Designing a minibinder against Endonuclease V

The site considered here on Endonuclease V poses a problem of mixed chemistry. Acidic side chains, an arginine and several hydrophobic groups lie close together, many on loops whose backbone can form hydrogen bonds. A binder must cover the nonpolar surface while compensating the polar groups for the water it displaces.

Target sequence: MTRINVVAPTELSRQHLVAEYRELPRIFNLVRKAIERGERPDLLAIPEYTLGRGHVRFFYPRLLYLADRQAALVAEMQARGYAPFYTEHPTITHADIPREWWSDWLPDEHAYAINRARIAERS

Starting binder, 65 residues: GLSRERRKEIAVHEVKRAFYDVFFEVAERIMRALGGDRRRARRVIRAFHRWMIREMNRVFAAIRQ

Backbone model:
């Protein structure tokens, strides 16, 4: 199950950090499949970060957020000495995905609060 | 009221968005111009992205001072 955090990677346990690093890139392939089905990007389909239904689909049109998130996860893993294998920025790796899917997103205090609570629950 | 730190975070976010708008435009043009040589196109895009990240981080540092 793919879970995308919003807290700084420094706040994540080793297990949570490595898991997110591995799982996040799956979303780029899910977007490719959505494009094959004829879907278009829609920021209003899932308008808010949620931990339940719509968690992954919230990110489909926000690929710039995911790309920078992945780079931040890699940087933190490198700082910890984990030597992640895949380190290229996803905007380069997934340049084939049309421009309109690459919106950014700035998390608000609500997103941080629910993410931190979920992390504390799962620790 | 927005805090000073939150205002800086928003400014960083907006600058990042502006830089990436340019990146995607440049990448599209490189792909169009060099698309028959995909390895070369990706190499050029990567070089531009590396340069862009360095410049963007300099602007971020200035915002945060």
């Amino acid at each position: 199950m793919t879970r995308i955090n919003v807290v700084a990677p420094t706040e994540l346990s080793r297990q949570h950090l490595v898991a997110e690093y591995r799982e996040l890139p799956r979303i780029f392939n899910l977007v490719r499949k959505a494009i094959e089905r004829g879907e278009r990007p829609d920021l209003l389909a899932i308008p808010e970060y949620t931990l339940g239904r719509g968690h992954v689909r919230f990110f489909y049109p926000r690929l710039l957020y995911l790309a920078d998130r992945q780079a931040a996860l890699v940087a933190e893993m490198q700082a910890r000495g984990y030597a992640p294998f895949y380190t290229e920025h996803p905007t380069i790796t997934h340049a084939d995905i049309p421009r309109e899917w690459w919106s950014d997103w700035l998390p608000d205090e609500h997103a941080y609060a629910i993410n931190r609570a979920r992390i504390a629950e799962r620790s | 009221g927005l805090s000073r730190e939150r205002r800086k975070e928003i400014a960083v976010h907006e600058v990042k968005r502006a830089f990436y708008d340019v990146f995607f435009e440049v990448a599209e043009r490189i792909m169009r111009a060099l698309g028959g040589d995909r390895r070369r196109a990706r190499r050029v895009i990567r070089a531009f992205h590396r340069w862009m990240i360095r410049e963007m981080n300099r602007v971020f540092a200035a915002i945060r001072q």

All structures and outcomes here are computed rather than measured, and real binding may differ. Each candidate is made from the best design so far and compared with it. The binder residues discussed are numbered 50 or below, and the target residues 64 or above.

Candidate 1. The change F24P replaces Phe24, which lies in the binder's first helix and rests against target Thr91 and Trp102. The variant is predicted to bind far worse, and the starting design is kept. No reliable placement on the target emerges, so there are no new contacts to examine. Proline probably does double harm, removing the aromatic ring and disturbing the helix for lack of a backbone NH.

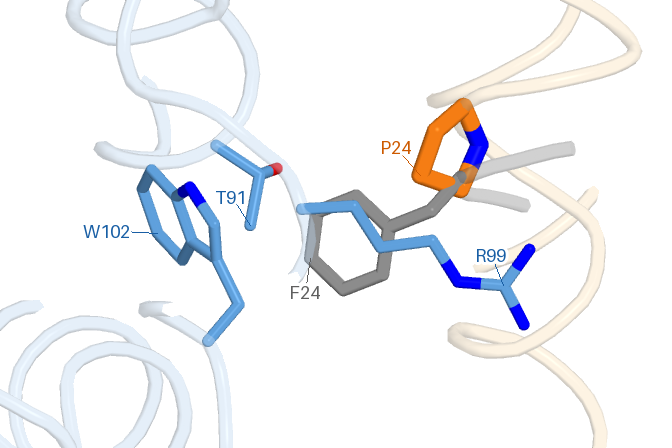
F24P near target Thr91, Arg99 and Trp102, with the old side chain in gray, the new one in orange and target residues in blue. These views use one predicted model apiece and draw its polar contacts as dashes; the description keeps to bonds found in a majority of the models.

Candidate 2. R17E reverses the charge of Arg17, a first-helix residue with no consistent partner on the target. The binder ends up with better predicted binding and becomes the best design so far. Glu17 lies against target Asp104 and hydrogen bonds to its backbone, while binder Tyr20 loses a hydrogen bond to target His89. The new attachment to the loop seems to outweigh that loss.

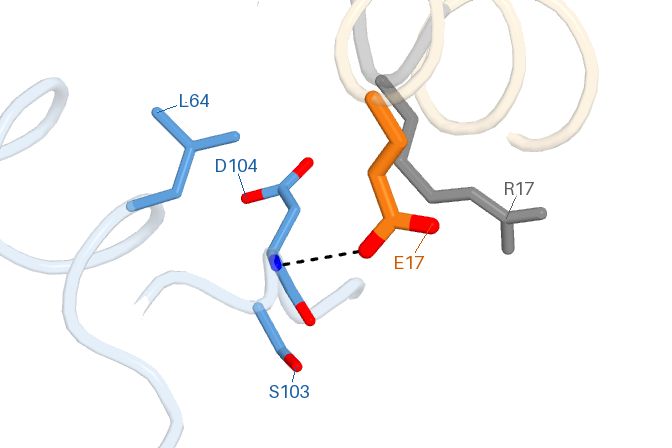
R17E with target Leu64, Ser103 and Asp104.

Candidate 3. E17L puts a hydrocarbon side chain in place of the glutamate that touches target Asp104 and bonds to its backbone. This counts as a loss for predicted binding, and Glu17 stays. Leu17 still touches Asp104, but its side chain cannot form a hydrogen bond, which suggests that contact alone is not enough here.

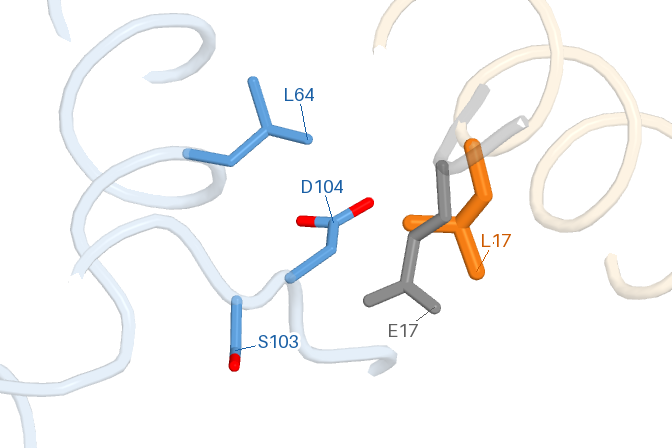
E17L with target Leu64, Ser103 and Asp104.

Candidate 4. F24Q substitutes a polar amide for the ring of Phe24, which now contacts target Thr91, Arg99 and Trp102. The computed result is that binding deteriorates, so the change is dropped. Gln24 keeps Arg99 and Trp102 but loses Thr91, while binder Tyr20 gains contact with target His89. Glutamine probably fills this partly nonpolar space less well than a broad ring.

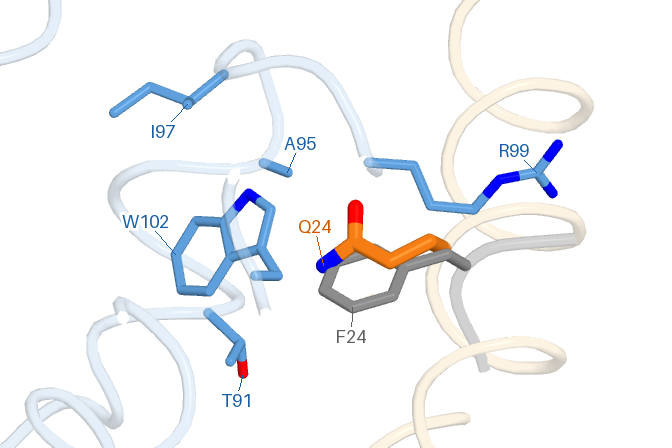
F24Q among target Thr91, Ala95, Ile97, Arg99 and Trp102.

Candidate 5. Y20E places an acid at the first-helix position where Tyr20 lies against target Leu64 and Thr91. The variant is expected to bind far worse, and Tyr20 is retained. Glu20 reaches only Leu64, and binder Phe24 also loses Thr91, although Glu17 picks up target Ser103. The likely costs are poorer coverage of Thr91 and a charge set beside a hydrophobic side chain.

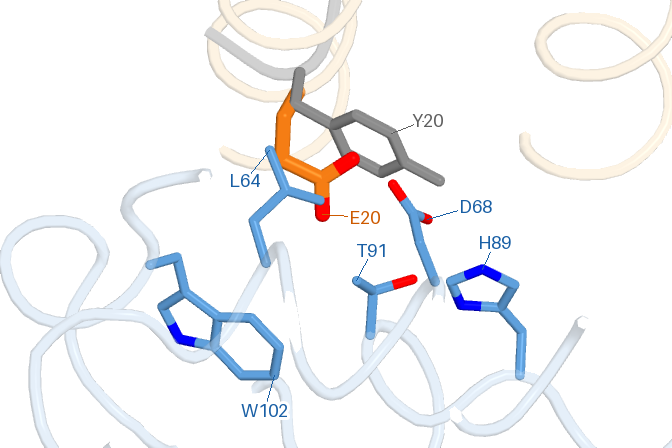
Y20E among target Leu64, Asp68, His89, Thr91 and Trp102.

Candidate 6. I10A shortens Ile10, a first-helix residue that touches target Leu106. In the prediction, the binder ends up binding about as well as before, and the change is not carried forward. Ala10 has no lasting contact, and binder His13 loses target Trp105, but the Glu17 backbone bonds to target Arg99 and Phe24 reaches target Ala95. Either the isoleucine contributes little or these gains offset its removal.

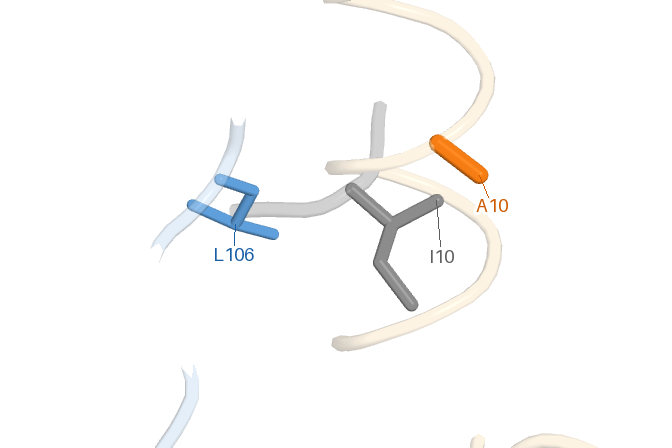
I10A beside target Leu106.

Candidate 7. F24D exchanges the ring that meets target Thr91, Arg99 and Trp102 for a short acid. It is a setback for predicted binding, and Phe24 stays. Asp24 contacts only Arg99, forming a salt bridge. The binder's second helix also alters its contacts: Arg50 takes over from Arg46 in pairing with target Glu88 and touches Ile92, while His49 leaves target His89 and presses against Thr91. The new ion pair apparently cannot repay the lost aromatic packing.

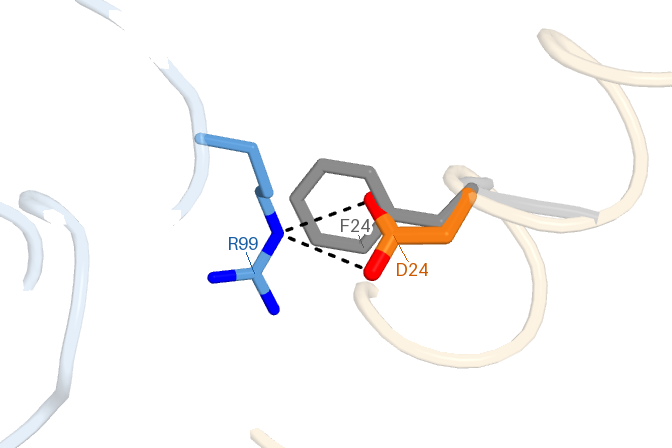
F24D beside target Arg99, with the old binder laid onto the new pose.

Candidate 8. E17Y introduces a phenol ring where Glu17 touches target Asp104 and bonds to its backbone. Predicted binding holds steady, and Glu17 is kept. Tyr17 gives up Asp104, lying instead against target Arg99 and hydrogen bonding to it through its own backbone. One attachment to this stretch of the target seems able to stand in for another.

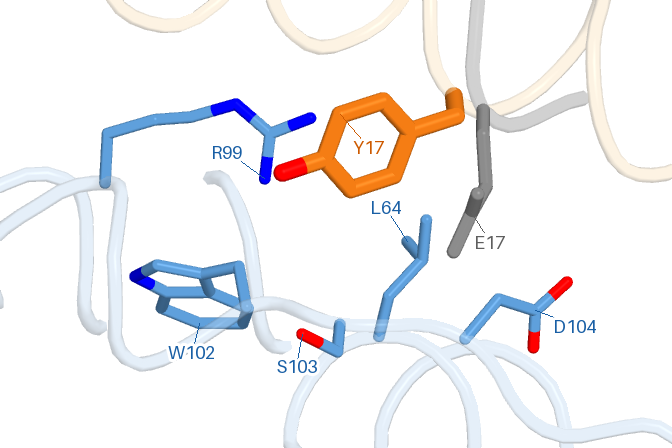
E17Y among target Leu64, Arg99, Trp102, Ser103 and Asp104.

Candidate 9. F23Y adds a hydroxyl to Phe23, a first-helix residue resting on target Thr91. The variant is predicted to bind better and becomes the best design so far. Tyr23 preserves the contact and adds a hydrogen bond to the Thr91 backbone. The probable advantage is that a polar group on the target gains a partner at no cost in packing.

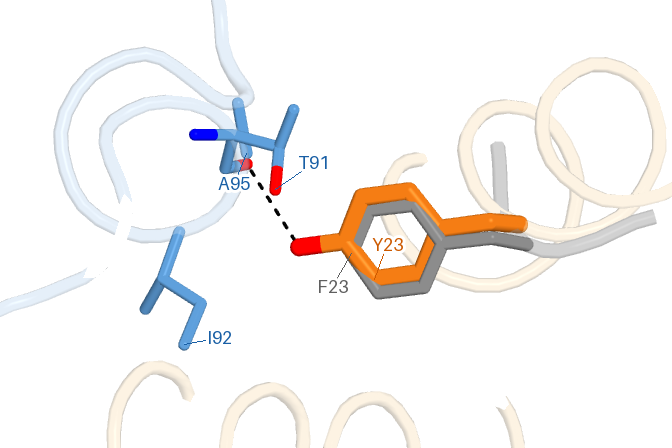
F23Y with target Thr91, Ile92 and Ala95.

Candidate 10. R42P alters the second helix, where Arg42 forms a salt bridge with target Glu88 and touches Ile92. The binder ends up with weaker predicted binding, so Arg42 remains. Pro42 makes no persistent contact, and binder Met31 loses target Asp96, though Arg46 now packs against Glu88. Both the missing salt bridge and a distorted helix could contribute, and this candidate cannot separate them.

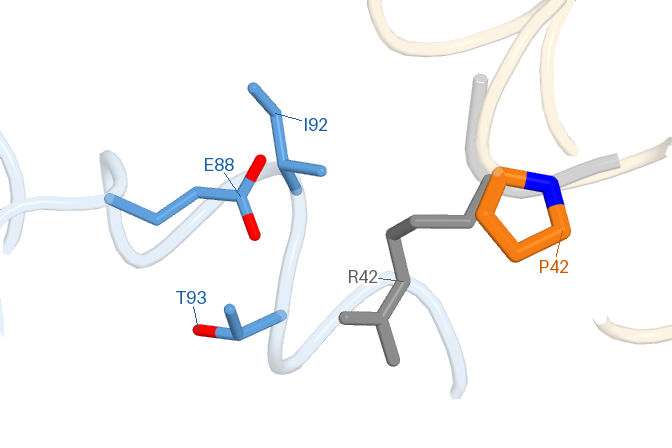
R42P with target Glu88, Ile92 and Thr93.

Candidate 11. H13Q replaces His13 of the first helix, which hydrogen bonds to target Asp104 and touches both it and Trp105. The change is a gain for predicted binding and joins the best design so far. Gln13 merely touches Asp104, but binder Glu17 acquires a salt bridge to target Arg99 and a hydrogen bond to it from its own backbone. The benefit may therefore arise one helical turn away from the change.

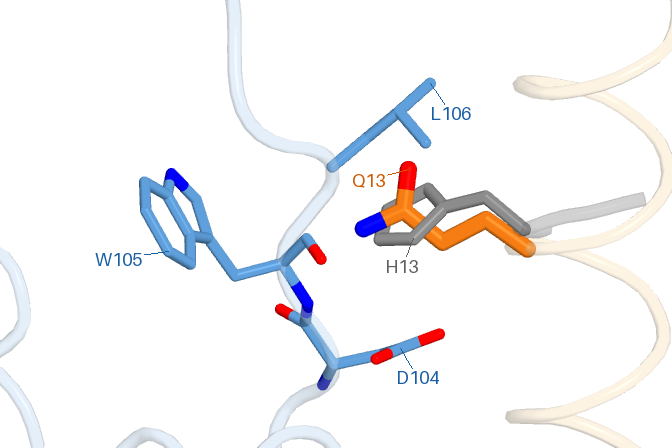
H13Q with target Asp104, Trp105 and Leu106.

Candidate 12. M31L puts a branched side chain in place of the flexible Met31, which meets target Ala95 and Asp96 from the first helix. Computed binding is essentially unchanged, and Met31 is kept. Leu31 touches the same two residues, so either nonpolar side chain appears adequate.

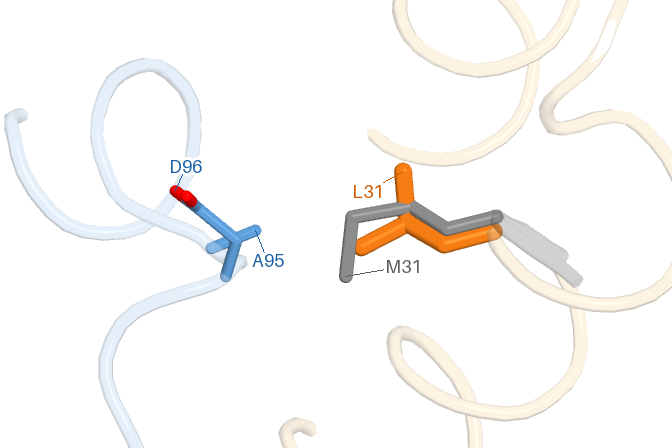
M31L beside target Ala95 and Asp96.

Candidate 13. K16T replaces Lys16, a first-helix residue that lies against target Leu64 and Asp104 and forms salt bridges with Asp68 and Asp104. The variant is expected to bind worse and is set aside. Thr16 only grazes Leu64 and Asp104, and both salt bridges disappear. Threonine presumably lacks the reach and charge that this pair of acids calls for.

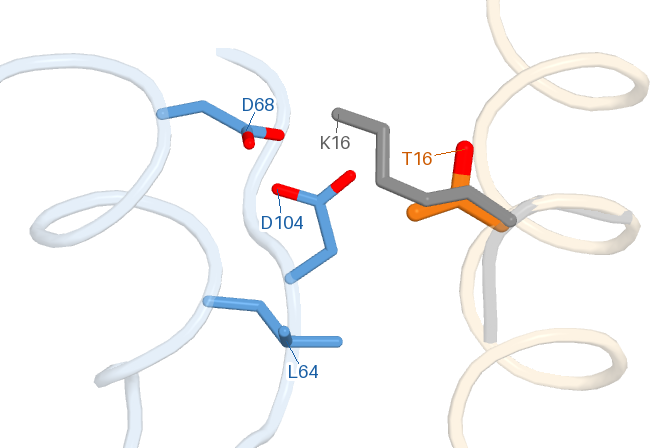
K16T with target Leu64, Asp68 and Asp104.

Candidate 14. Q13G removes the side chain by which Gln13 touches target Asp104. The binder ends up with about the same predicted affinity, and Gln13 stays. Gly13 hardly reaches Asp104. Since glutamine is so easily spared, the earlier gain at this position may owe more to the departure of histidine than to its replacement.

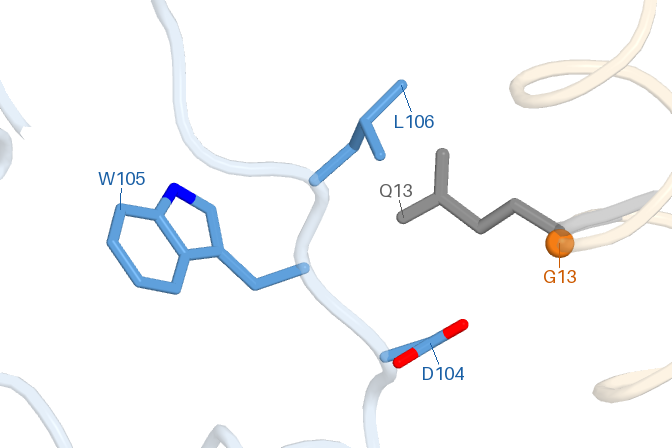
Q13G with target Asp104, Trp105 and Leu106.

Candidate 15. E17K reverses the charge of Glu17, which now pairs with target Arg99, touches Ser103 and Asp104, and hydrogen bonds to Arg99 and the Asp104 backbone. This is a loss for predicted binding and is not adopted. Lys17 finds no stable partner. Binder Arg6 loses its bond to the target Pro107 backbone, Glu9 leaves target Leu106, and Glu25 replaces Asp21 in pairing with Arg99. Like the original arginine, lysine is probably ill suited to a position near the positive Arg99.

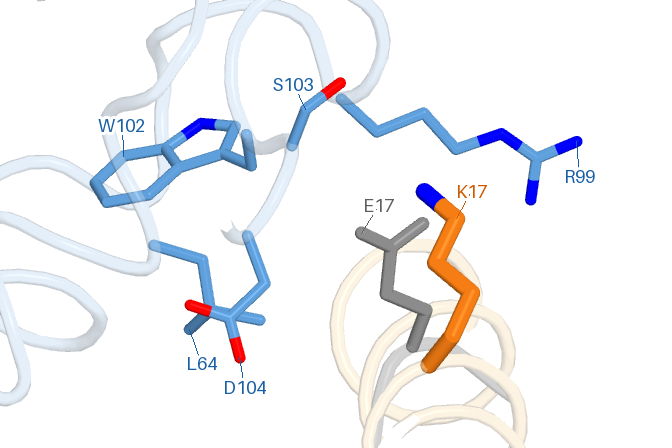
E17K among target Leu64, Arg99, Trp102, Ser103 and Asp104.

Candidate 16. E9N substitutes a shorter, neutral side chain for Glu9, which touches target Leu106 from the first helix. Modelled binding holds steady, and Glu9 is retained. Asn9 keeps the contact, which does not appear to depend on charge.

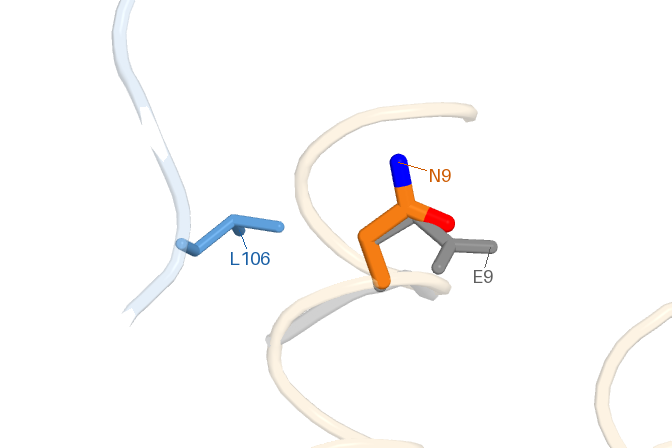
E9N beside target Leu106.

Candidate 17. F19L replaces Phe19, a first-helix residue with no regular target contact. The variant is predicted to bind worse, so Phe19 stays. Leu19 likewise has no regular contact, yet binder Glu17 loses its salt bridge and backbone hydrogen bond to target Arg99. Contacts at position 19 do not explain this, but the ring may support the binder's own fold.

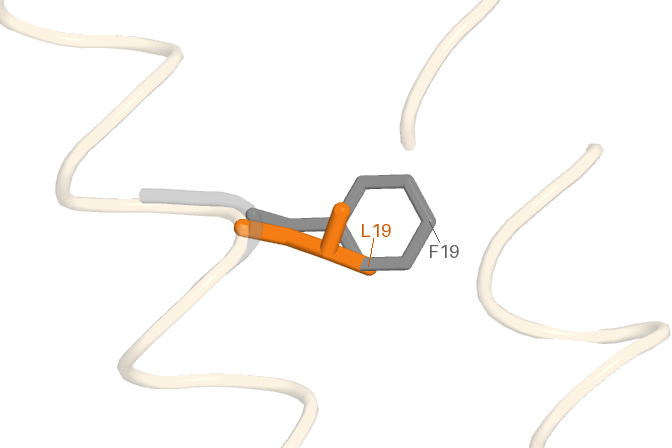
F19L, with no target residue close enough to be drawn.

Candidate 18. K16L puts leucine where Lys16 touches target Leu64 and Asp104 and bridges Asp68 and Asp104. The binder ends up with far weaker predicted binding, and Lys16 is kept. Leu16 touches only Asp104, and binder Glu9 loses target Leu106. Both replacements for lysine forfeit the salt bridges, and leucine may cost more because it also sets a hydrophobic group against a carboxylate.

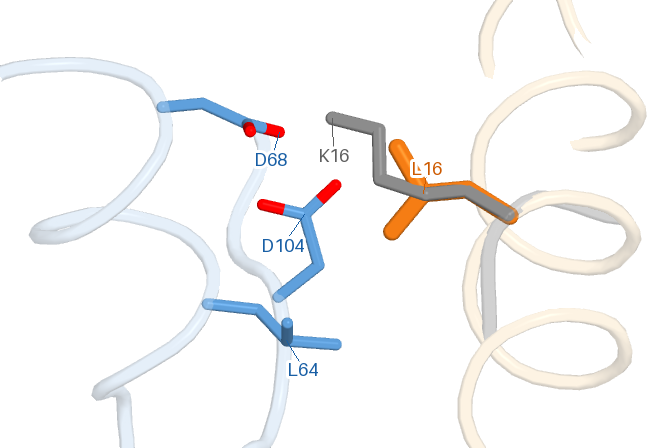
K16L with target Leu64, Asp68 and Asp104.

Candidate 19. E17Q turns Glu17, with its links to target Arg99, Ser103 and Asp104, into the corresponding amide. The change is neutral for predicted binding, and Glu17 remains. Gln17 loses Arg99 but touches Ser103 and hydrogen bonds to the backbone of both Trp102 and Asp104. An amide can donate as well as accept hydrogen bonds, which probably makes up for the missing charge.

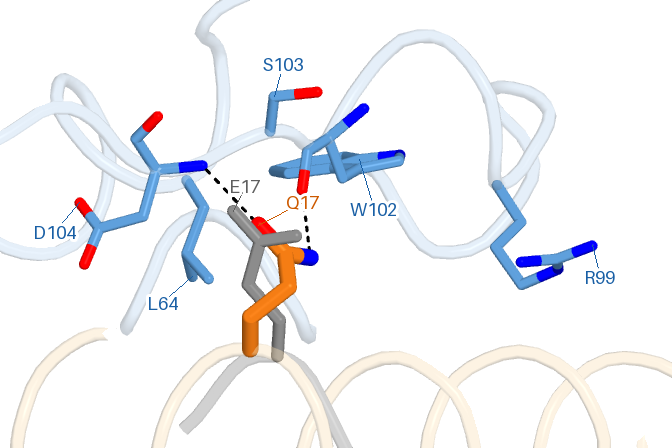
E17Q among target Leu64, Arg99, Trp102, Ser103 and Asp104.

The best design overall is candidate 11, which carries R17E, F23Y and H13Q. It is predicted to bind far better than the starting design, and its interface is modelled with confidence.

Final binder sequence: GLSRERRKEIAVQEVKEAFYDVYFEVAERIMRALGGDRRRARRVIRAFHRWMIREMNRVFAAIRQ

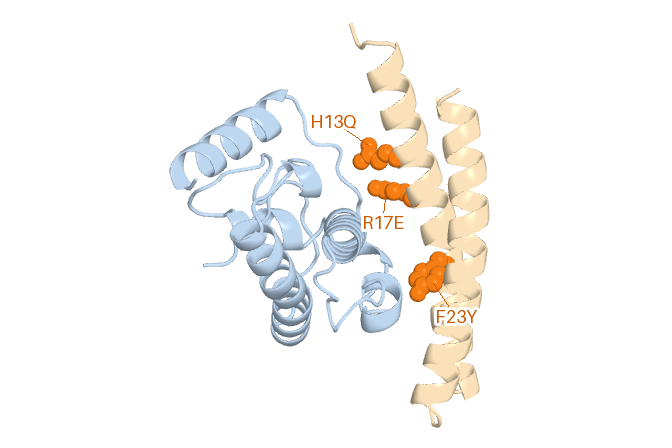
The final complex, with the target in pale blue, the binder in pale orange and the side chains that differ from the start as orange spheres.

Taken together, the predictions favor a first helix that presents an aromatic cluster beside well-matched polar groups. Binder Tyr20 covers target Leu64 and Thr91, Phe24 fits among Thr91, Ala95, Arg99 and Trp102, and Tyr23 adds a hydrogen bond to the Thr91 backbone. Position 16 does best with a long, positive side chain for target Asp68 and Asp104. Position 17 favors a residue that hydrogen bonds to the target between Arg99 and Asp104, with glutamine or tyrosine serving about as well as glutamate. On the second helix, Arg42 and Arg46 pair with target Glu88 and His49 bonds to Thr91, though only Arg42 is tested directly.

The predictions disfavor proline at binder positions 24 and 42, acidic or amide replacements for Phe24, an acid at 20, loss of the charge at 16, and leucine or a positive residue at 17. They prefer glutamine or glycine to histidine at 13, and phenylalanine to leucine at 19, even though that ring has no steady contact with the target. Positions 9, 10 and 31 tolerate the changes tried.